Fitting a nanobody to a PerC family regulator

A binder at this site has to cover greasy and aromatic side chains while accommodating the acidic and basic ones scattered among them, on both helices and loops. The target is a PerC family transcriptional regulator from Escherichia coli, possibly just one domain of it. Nothing here has been measured: all structures and effects on binding are computed.

Target sequence: MSTQKRRLEAVEDLIALKLEVAGCWRRASARWLTVMGEADITDAQREWLLRRREYCMSQIMPPGKVNSEK

Starting nanobody: QVQLVESGGGSVQAGGSLRLSCAASGVTFSEYVTGWFRQAPGKQREFVAAIWPGSGRTYYADSVKGRFTITRDNAKNTMYLQMDSLKPEDTAVYYCNARSTSPDSPDPNYWGQGTQVTVSS

The two are predicted to dock like this:
Amino acid sequence: MSTQKRRLEAVEDLIALKLEVAGCWRRASARWLTVMGEADITDAQREWLLRRREYCMSQIMPPGKVNSEK
Amino acid sequence: QVQLVESGGGSVQAGGSLRLSCAASGVTFSEYVTGWFRQAPGKQREFVAAIWPGSGRTYYADSVKGRFTITRDNAKNTMYLQMDSLKPEDTAVYYCNARSTSPDSPDPNYWGQGTQVTVSS
């Protein structure tokens, strides 16, 4: 019942996939931002991208023990 | 609850072929980004191939293009990696992977236990 009815459409990007798997969350977030700026991104895709970037940012660890910080 | 089980690994001579399988329960493969990664001793895990859920489009690492083919059988909830023209450099543990496309997923990755592929010259 609390399920949102808003349409989300996942966006395909191999570069971002590879970065996320490698734990390079900061770089993955930046890559998704670049993808969001491409032509033909629909509103459903834009919403997915915004949420995915938020997820990537939430995975960034404090200094000392970090995934690739570039 | 989620289980990915690889099979089909083994030892072959260079130039040979193997077919890996990954059977899933607890996830529906057609709703996930699914694929294969591999890890050789002393190296980082590297991407091999993937299938995207929406489009069904396939992607391959440059090192395996033209030799490996990823497929998915939705009815069996099983993914396959056909590996042809194998080289010693393909020797690694191969891992099946499923990644949620939900941007809010608290654990977006599921991994199998891995299956060893060894290619002898």

Residues are numbered sequentially along each chain, without an antibody numbering scheme. Every edit is made to the nanobody, and each mutant is built from and compared with the running best, initially the starting design.

1. What happens with glutamine in place of Arg99 and aspartate in place of Pro103, both in CDR3? The starting design cannot be placed reliably on the target, so neither old residue has known partners. The pair is predicted to be harmful. The loop becomes more negative, but the mutant's position is also uncertain, leaving no contacts to explain the result.

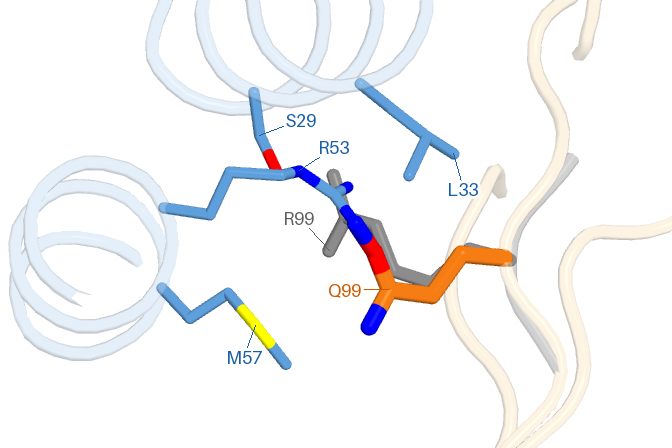
Glutamine in place of Arg99, with the old binder laid onto the new pose near target Ser29, Leu33, Arg53 and Met57; in close-ups, old side chains are gray, new ones orange and target residues blue. The close-ups each come from a single predicted structure, whose polar contacts are dashed; the text follows the consensus of the predictions, so the two can differ.

2. How does CDR2 take aspartate in place of Trp52 and arginine in place of Ser55? Again, the old residues have no dependable contacts. The mutant is predicted to bind more weakly. Two charges replace an aromatic ring and a small hydroxyl group, but without a credible binding mode the cause stays open.

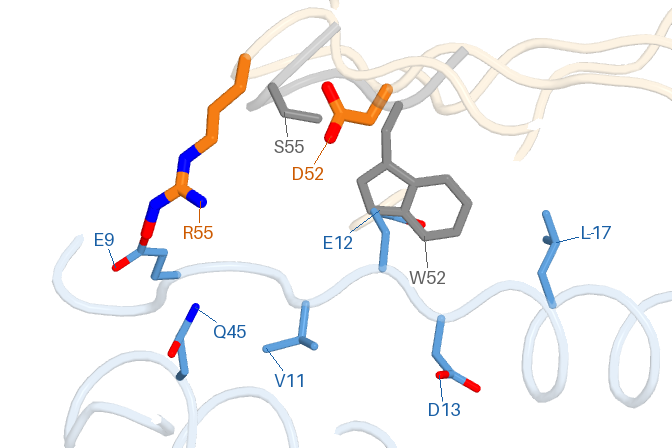
Aspartate in place of Trp52 and arginine in place of Ser55, with target Glu9, Val11, Glu12, Asp13, Leu17 and Gln45.

3. What about tyrosine in place of Trp52 with valine in place of Pro103, two residues still without established partners? This is a predicted gain, and the mutant becomes the running best. A defined interface appears: Tyr52 lies against target Glu12, and Val103 against target Trp48, Arg51 and Arg52. Valine may suit that ring and the arginines' hydrocarbon stems, though neither edit can be credited alone.

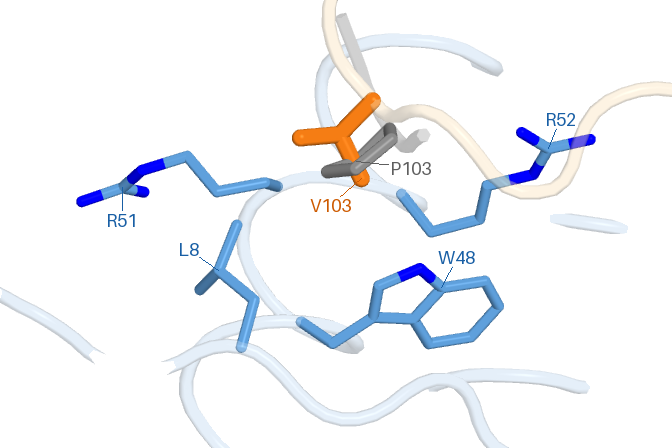
Valine in place of Pro103, with target Leu8, Trp48, Arg51 and Arg52.

4. What follows from asparagine in place of Tyr52 and leucine in place of Arg99? Tyr52 rests on target Glu12, while Arg99 touches target Leu17, forms a salt bridge with target Glu20 and sits near the like charge of target Arg52. A large predicted loss follows. The binding mode becomes uncertain, and with ring and salt bridge removed together, either edit could be responsible.

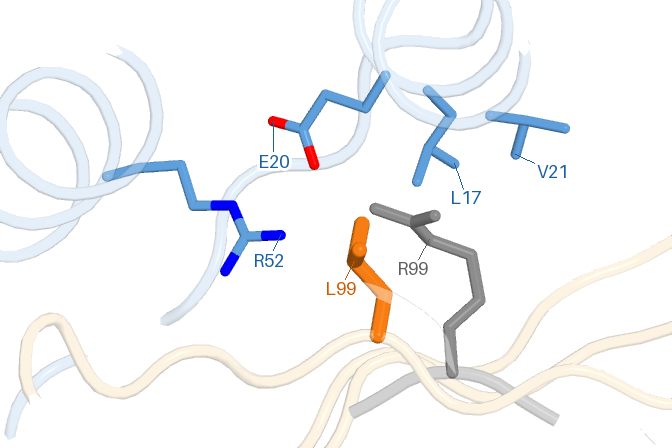
Leucine in place of Arg99, with target Leu17, Glu20, Val21 and Arg52.

5. How do leucine in place of Tyr52 and proline in place of Arg99 fare, altering the same contacts with target Glu12, Leu17 and Glu20? The mutant is predicted to bind far more weakly, and it cannot be positioned with confidence. Leucine lacks tyrosine's flat face and proline restricts the CDR3 backbone, so both are plausible causes.

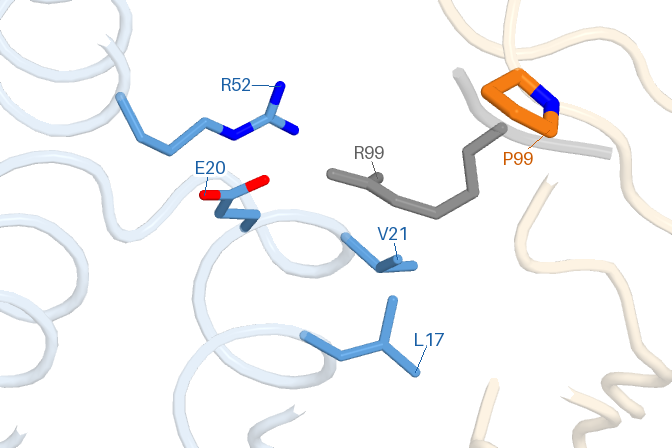
Proline in place of Arg99, laid onto the earlier pose beside target Leu17, Glu20, Val21 and Arg52.

6. What comes of phenylalanine in place of Tyr52 and isoleucine in place of Ser100? The tyrosine contacts target Glu12, and the CDR3 serine only grazes target Arg52. These edits are predicted to be harmful, and the pose is again unreliable. Phenylalanine keeps the ring, hinting that tyrosine's hydroxyl matters, but the bulkier isoleucine could equally be at fault.

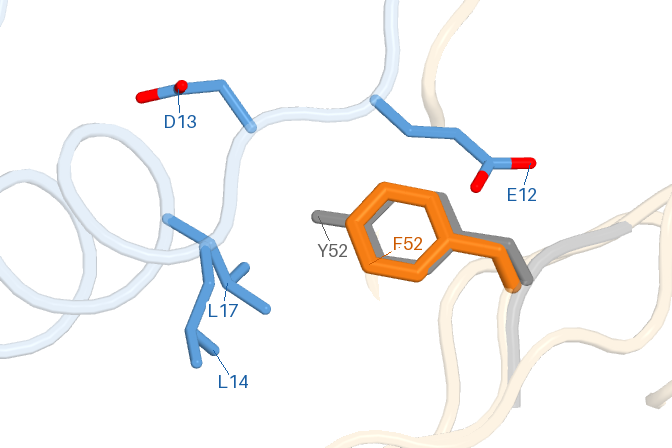
Phenylalanine in place of Tyr52, with target Glu12, Asp13, Leu14 and Leu17.

7. What is the effect of asparagine in place of Arg99 and isoleucine in place of Thr101? Arg99 lies by target Leu17, between attractive Glu20 and repulsive Arg52; Thr101 touches target Ala10 and makes a backbone hydrogen bond to target Trp48. The pair is predicted to be helpful and is carried forward. Asn99 keeps only the Leu17 contact, and Ile101 keeps both of threonine's. Binder Ser100 and Ser105 gain backbone hydrogen bonds to target Arg52 and Tyr55, respectively, while Val103 trades target Trp48 and Arg52 for Leu8. Relieving the repulsion may let CDR3 settle, though the isoleucine could also contribute.

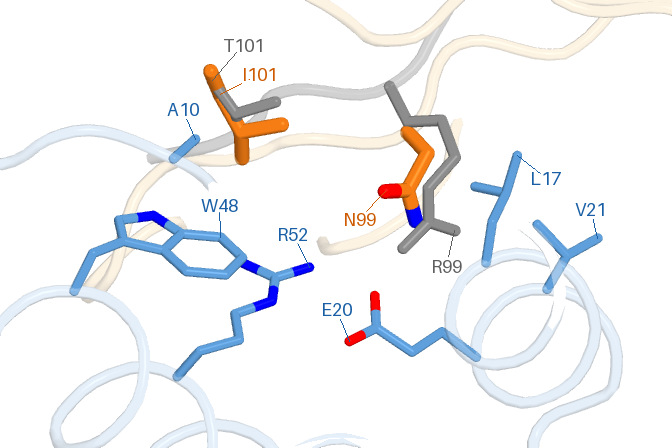
Asparagine in place of Arg99 and isoleucine in place of Thr101, with target Ala10, Leu17, Glu20, Val21, Trp48 and Arg52.

8. What does aspartate in place of Tyr52 do by itself? In the running best, the tyrosine leans on target Glu12 and hydrogen-bonds to the backbone of target Asp13. The edit is predicted to be very harmful. No trustworthy pose remains, probably because a short side chain cannot replace those contacts, and its negative charge would face an acidic loop.

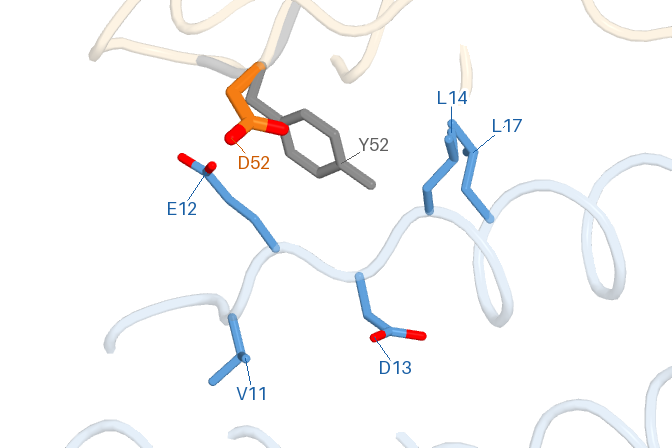
Aspartate in place of Tyr52, laid onto the earlier pose beside target residues Val11 to Leu14 and Leu17.

9. How about threonine in place of Tyr52, at the same contacts with target Glu12 and Asp13? The predicted loss is large, and the nanobody's placement becomes doubtful. Threonine is neutral and has a hydroxyl, so charge cannot be the whole explanation at this position; reach and ring surface seem to count.

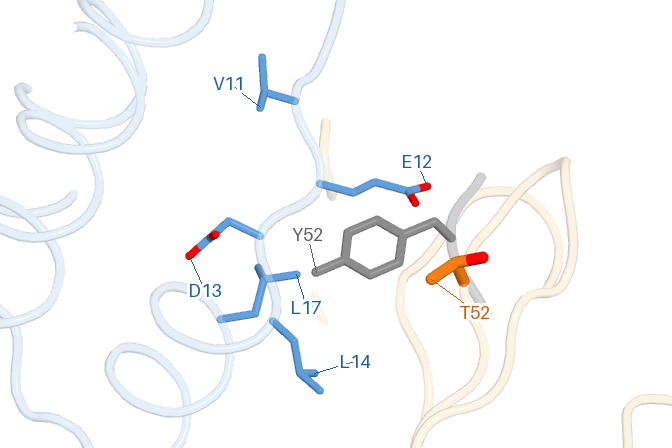
Threonine in place of Tyr52, with target residues Val11 to Leu14 and Leu17.

10. What results from threonine in place of Val33 in CDR1 and tyrosine in place of Asn109 in CDR3? The old residues sit against target Leu17 and Val21, respectively. This mutant is predicted to bind much more weakly and has no dependable pose. A hydroxyl beside leucine may be costly, or the new ring may crowd the helix; the two cannot be separated.

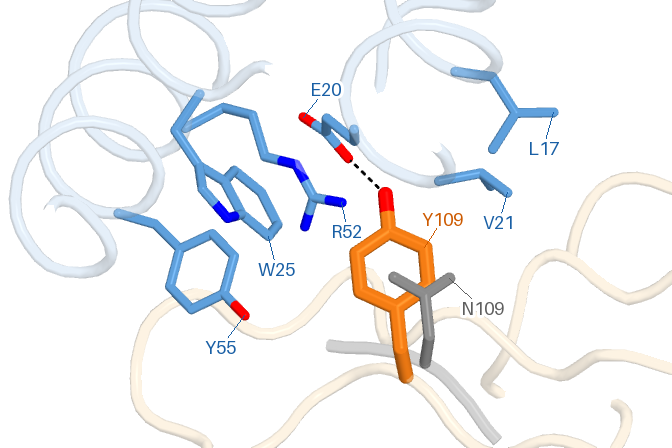
Tyrosine in place of Asn109, with target Leu17, Glu20, Val21, Trp25, Arg52 and Tyr55.

11. What happens with tryptophan in place of Asn97, which brushes target Val21 from the base of CDR3? The outcome is a large predicted loss. Trp97 reaches target Leu17 and Val21, but binder Asn99 exchanges its Leu17 contact for a hydrogen bond to target Arg52, and binder Ser102 and Ser105 lose their backbone bonds to target Arg52 and Tyr55. The bulky ring apparently makes its contacts by displacing the loop.

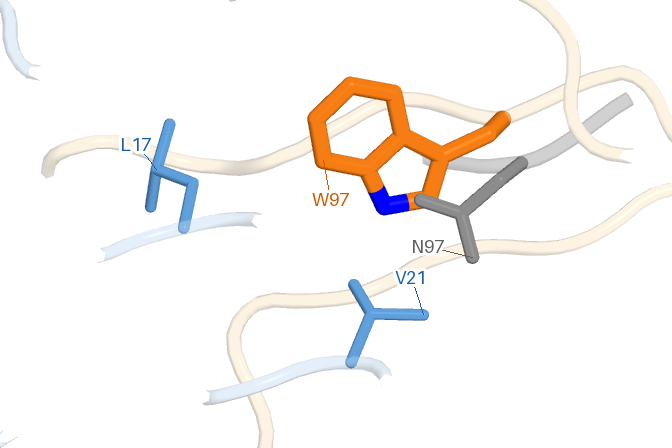
Tryptophan in place of Asn97, with target Leu17 and Val21.

12. How does asparagine in place of Ser100 fare, given serine's backbone hydrogen bond to target Arg52? It is predicted to be harmful. That bond survives, so the contacts do not explain the result.

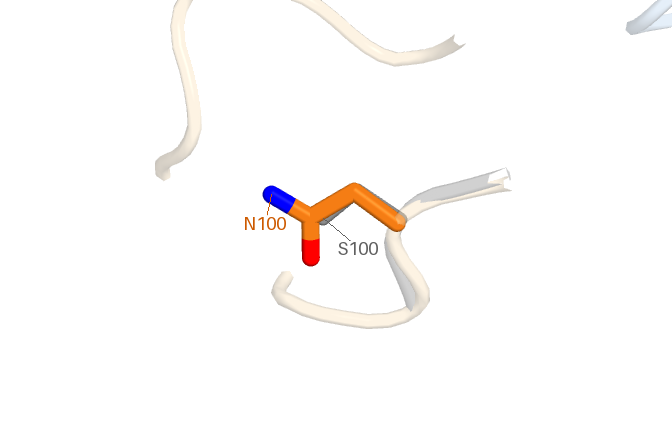
Asparagine in place of Ser100, with no target residue close enough to be drawn.

13. What about histidine in place of both Ser105 and Pro106? Ser105 makes a backbone hydrogen bond to target Tyr55, which Pro106 only skims. Weaker binding is predicted. Both histidines merely graze Tyr55 and the bond disappears. Elsewhere, binder Asn99 gains a hydrogen bond to target Arg52, and Val103 moves from target Leu8 to Trp48. Added bulk or the missing proline may reshape the loop.

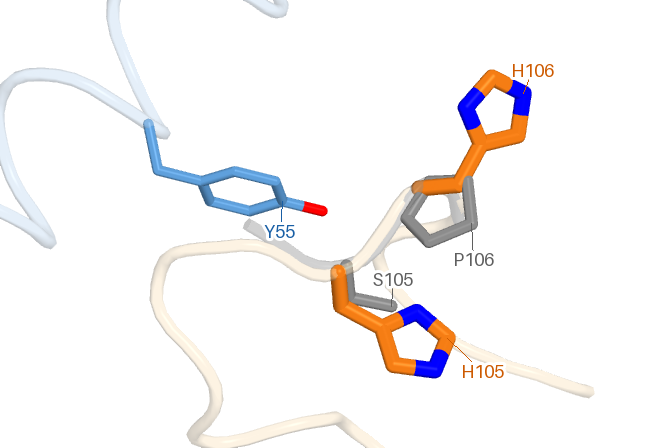
Histidine in place of both Ser105 and Pro106, with target Tyr55.

14. What does methionine in place of Tyr52 do where the tyrosine meets target Glu12 and the Asp13 backbone? The mutant is predicted to bind far more weakly, with its orientation unresolved. Methionine offers length but neither ring nor hydroxyl. Taken with the other replacements, this suggests that the site needs tyrosine's combination of shape and hydrogen bonding.

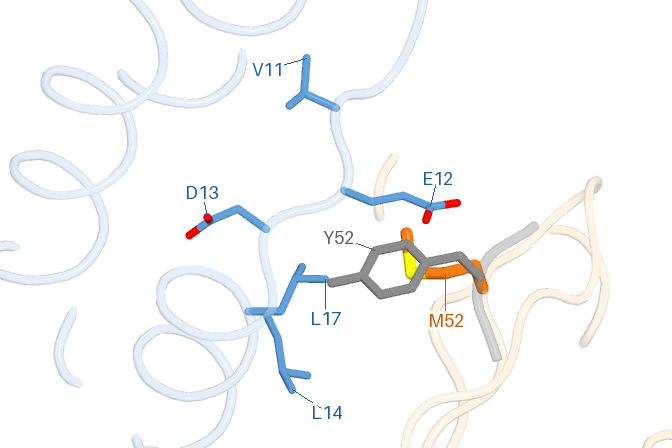
Methionine in place of Tyr52, with target residues Val11 to Leu14 and Leu17.

15. What is the effect of tryptophan in place of Val103, which nestles against target Leu8 and Arg51? It is a predicted loss, although Trp103 keeps both partners and adds target Tyr55. The contacts give no clear reason, but the large ring may be awkward to accommodate.

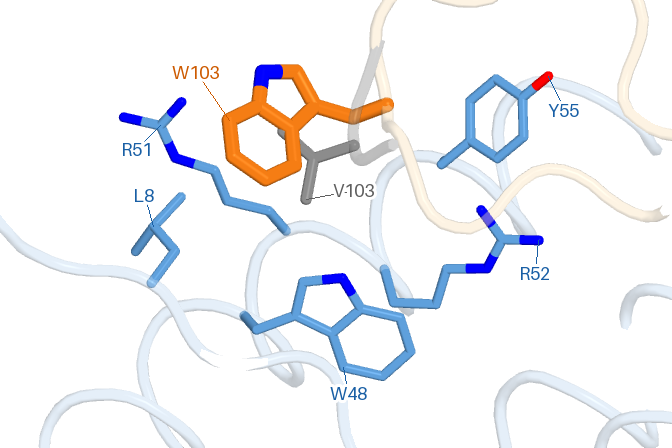
Tryptophan in place of Val103, with target Leu8, Trp48, Arg51, Arg52 and Tyr55.

16. What comes of alanine in place of Ser105, whose backbone hydrogen-bonds to target Tyr55? The edit is predicted to be helpful and joins the running best. The bond persists, since it needs no side-chain hydroxyl. No new contact accounts for the gain, though a methyl group may sit more comfortably near the aromatic ring.

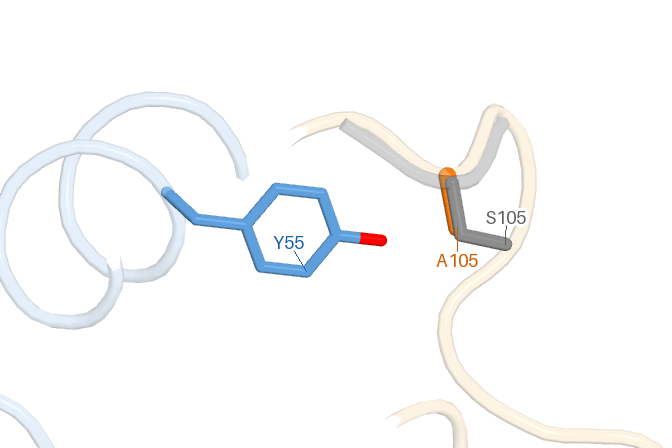
Alanine in place of Ser105, with target Tyr55.

17. How does leucine in place of Asn99, which touches target Leu17, fare on its own? The mutant is predicted to bind more tightly and becomes the running best. Leu99 spans target Leu17, Glu20 and Val21, while binder Asn109 loses its close contact with Val21. Leucine probably covers this largely nonpolar helix face better. That casts suspicion on the loss of Tyr52 in mutant 4, although the surrounding sequence differed there.

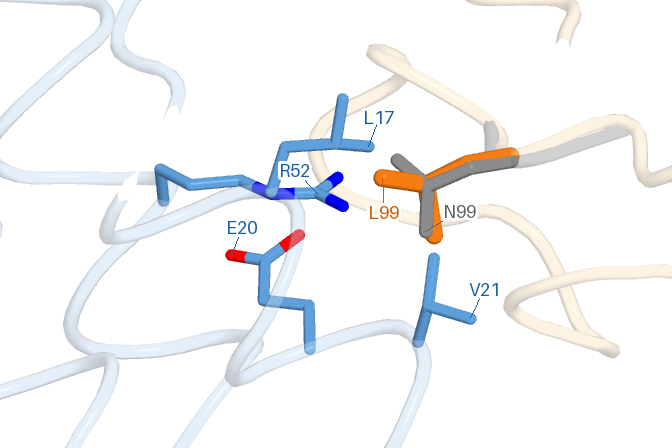
Leucine in place of Asn99, with target Leu17, Glu20, Val21 and Arg52.

18. What follows from isoleucine in place of Asp104 and histidine in place of Asn109? Asp104 lightly touches target Tyr55, as Asn109 does target Glu20 and Val21. Together the edits are predicted to be very harmful. His109 hydrogen-bonds to Glu20, Ile104 grazes target Arg51, and binder Val103 reaches target Arg52. However, binder Leu99 loses Glu20 and Val21, and binder Asn97 loses Val21. The lost packing likely outweighs the new bond, though losing an acid near the target's arginines may also matter.

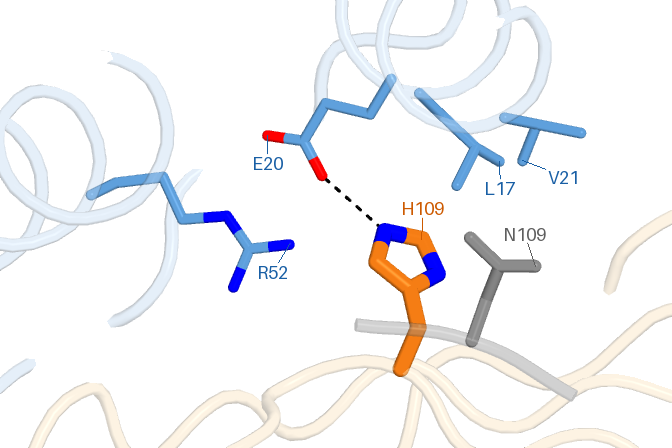
Histidine in place of Asn109, with target Leu17, Glu20, Val21 and Arg52.

19. What happens with threonine in place of both Ser55 and Ser100? Ser55 in CDR2 hydrogen-bonds to target Glu12, and Ser100 makes a backbone bond to target Arg52. The pair brings a predicted gain and is kept. Both bonds remain and Thr100 adds contact with target Tyr55, while binder Val103 leaves target Leu8. Threonine's extra methyl may improve packing without sacrificing the hydroxyl, but neither edit is isolated.

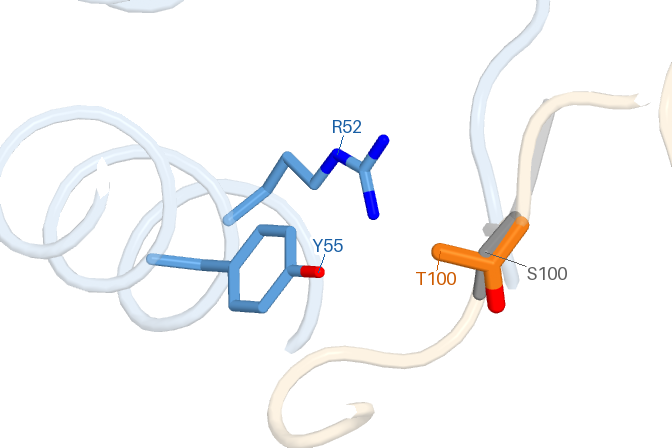
Threonine in place of Ser100, with target Arg52 and Tyr55.

Mutant 19 is the overall best, with a confidently modelled interface and a large predicted gain over the start. It carries Tyr52, Thr55, Leu99, Thr100, Ile101, Val103 and Ala105.

Final nanobody: QVQLVESGGGSVQAGGSLRLSCAASGVTFSEYVTGWFRQAPGKQREFVAAIYPGTGRTYYADSVKGRFTITRDNAKNTMYLQMDSLKPEDTAVYYCNALTISVDAPDPNYWGQGTQVTVSS

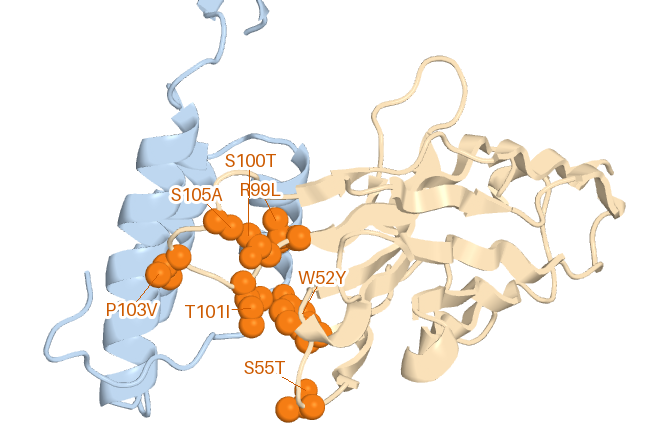
The final complex, with the target pale blue, the binder pale orange and side chains that differ from the start as orange spheres.

What does this target want from a binder? At its acidic loop, the predictions favor tyrosine at binder position 52, lying against target Glu12 and Leu17 and hydrogen-bonding to the Asp13 backbone. Binder Thr55 and Tyr59 add hydrogen bonds to Glu12, and binder Arg57 adds a salt bridge.

Along the helix bearing target Leu14, Leu17, Lys18 and Val21, the models favor mostly nonpolar cover. Binder Leu99 supplies it together with Val33 and Asn97 and the framework residues Phe37, Phe47 and Trp111.

Against target Trp48, Arg52 and Tyr55, they favor a CDR3 that hydrogen-bonds through its backbone, using Thr100, Ile101, Ser102 and Ala105. Modest side chains complete the fit, with binder Val103 against target Arg51 and binder Pro108 against target Trp25, Tyr55 and Gln59.

The predictions argue against replacing binder Tyr52, putting tryptophan at 97 or 103, or using asparagine at 100. With less certainty, because those edits came in pairs, they also disfavor arginine at 99 and rings at 109 or histidines at 105 and 106. An added contact can cost more than it brings when it disturbs the packing and backbone bonds already in place.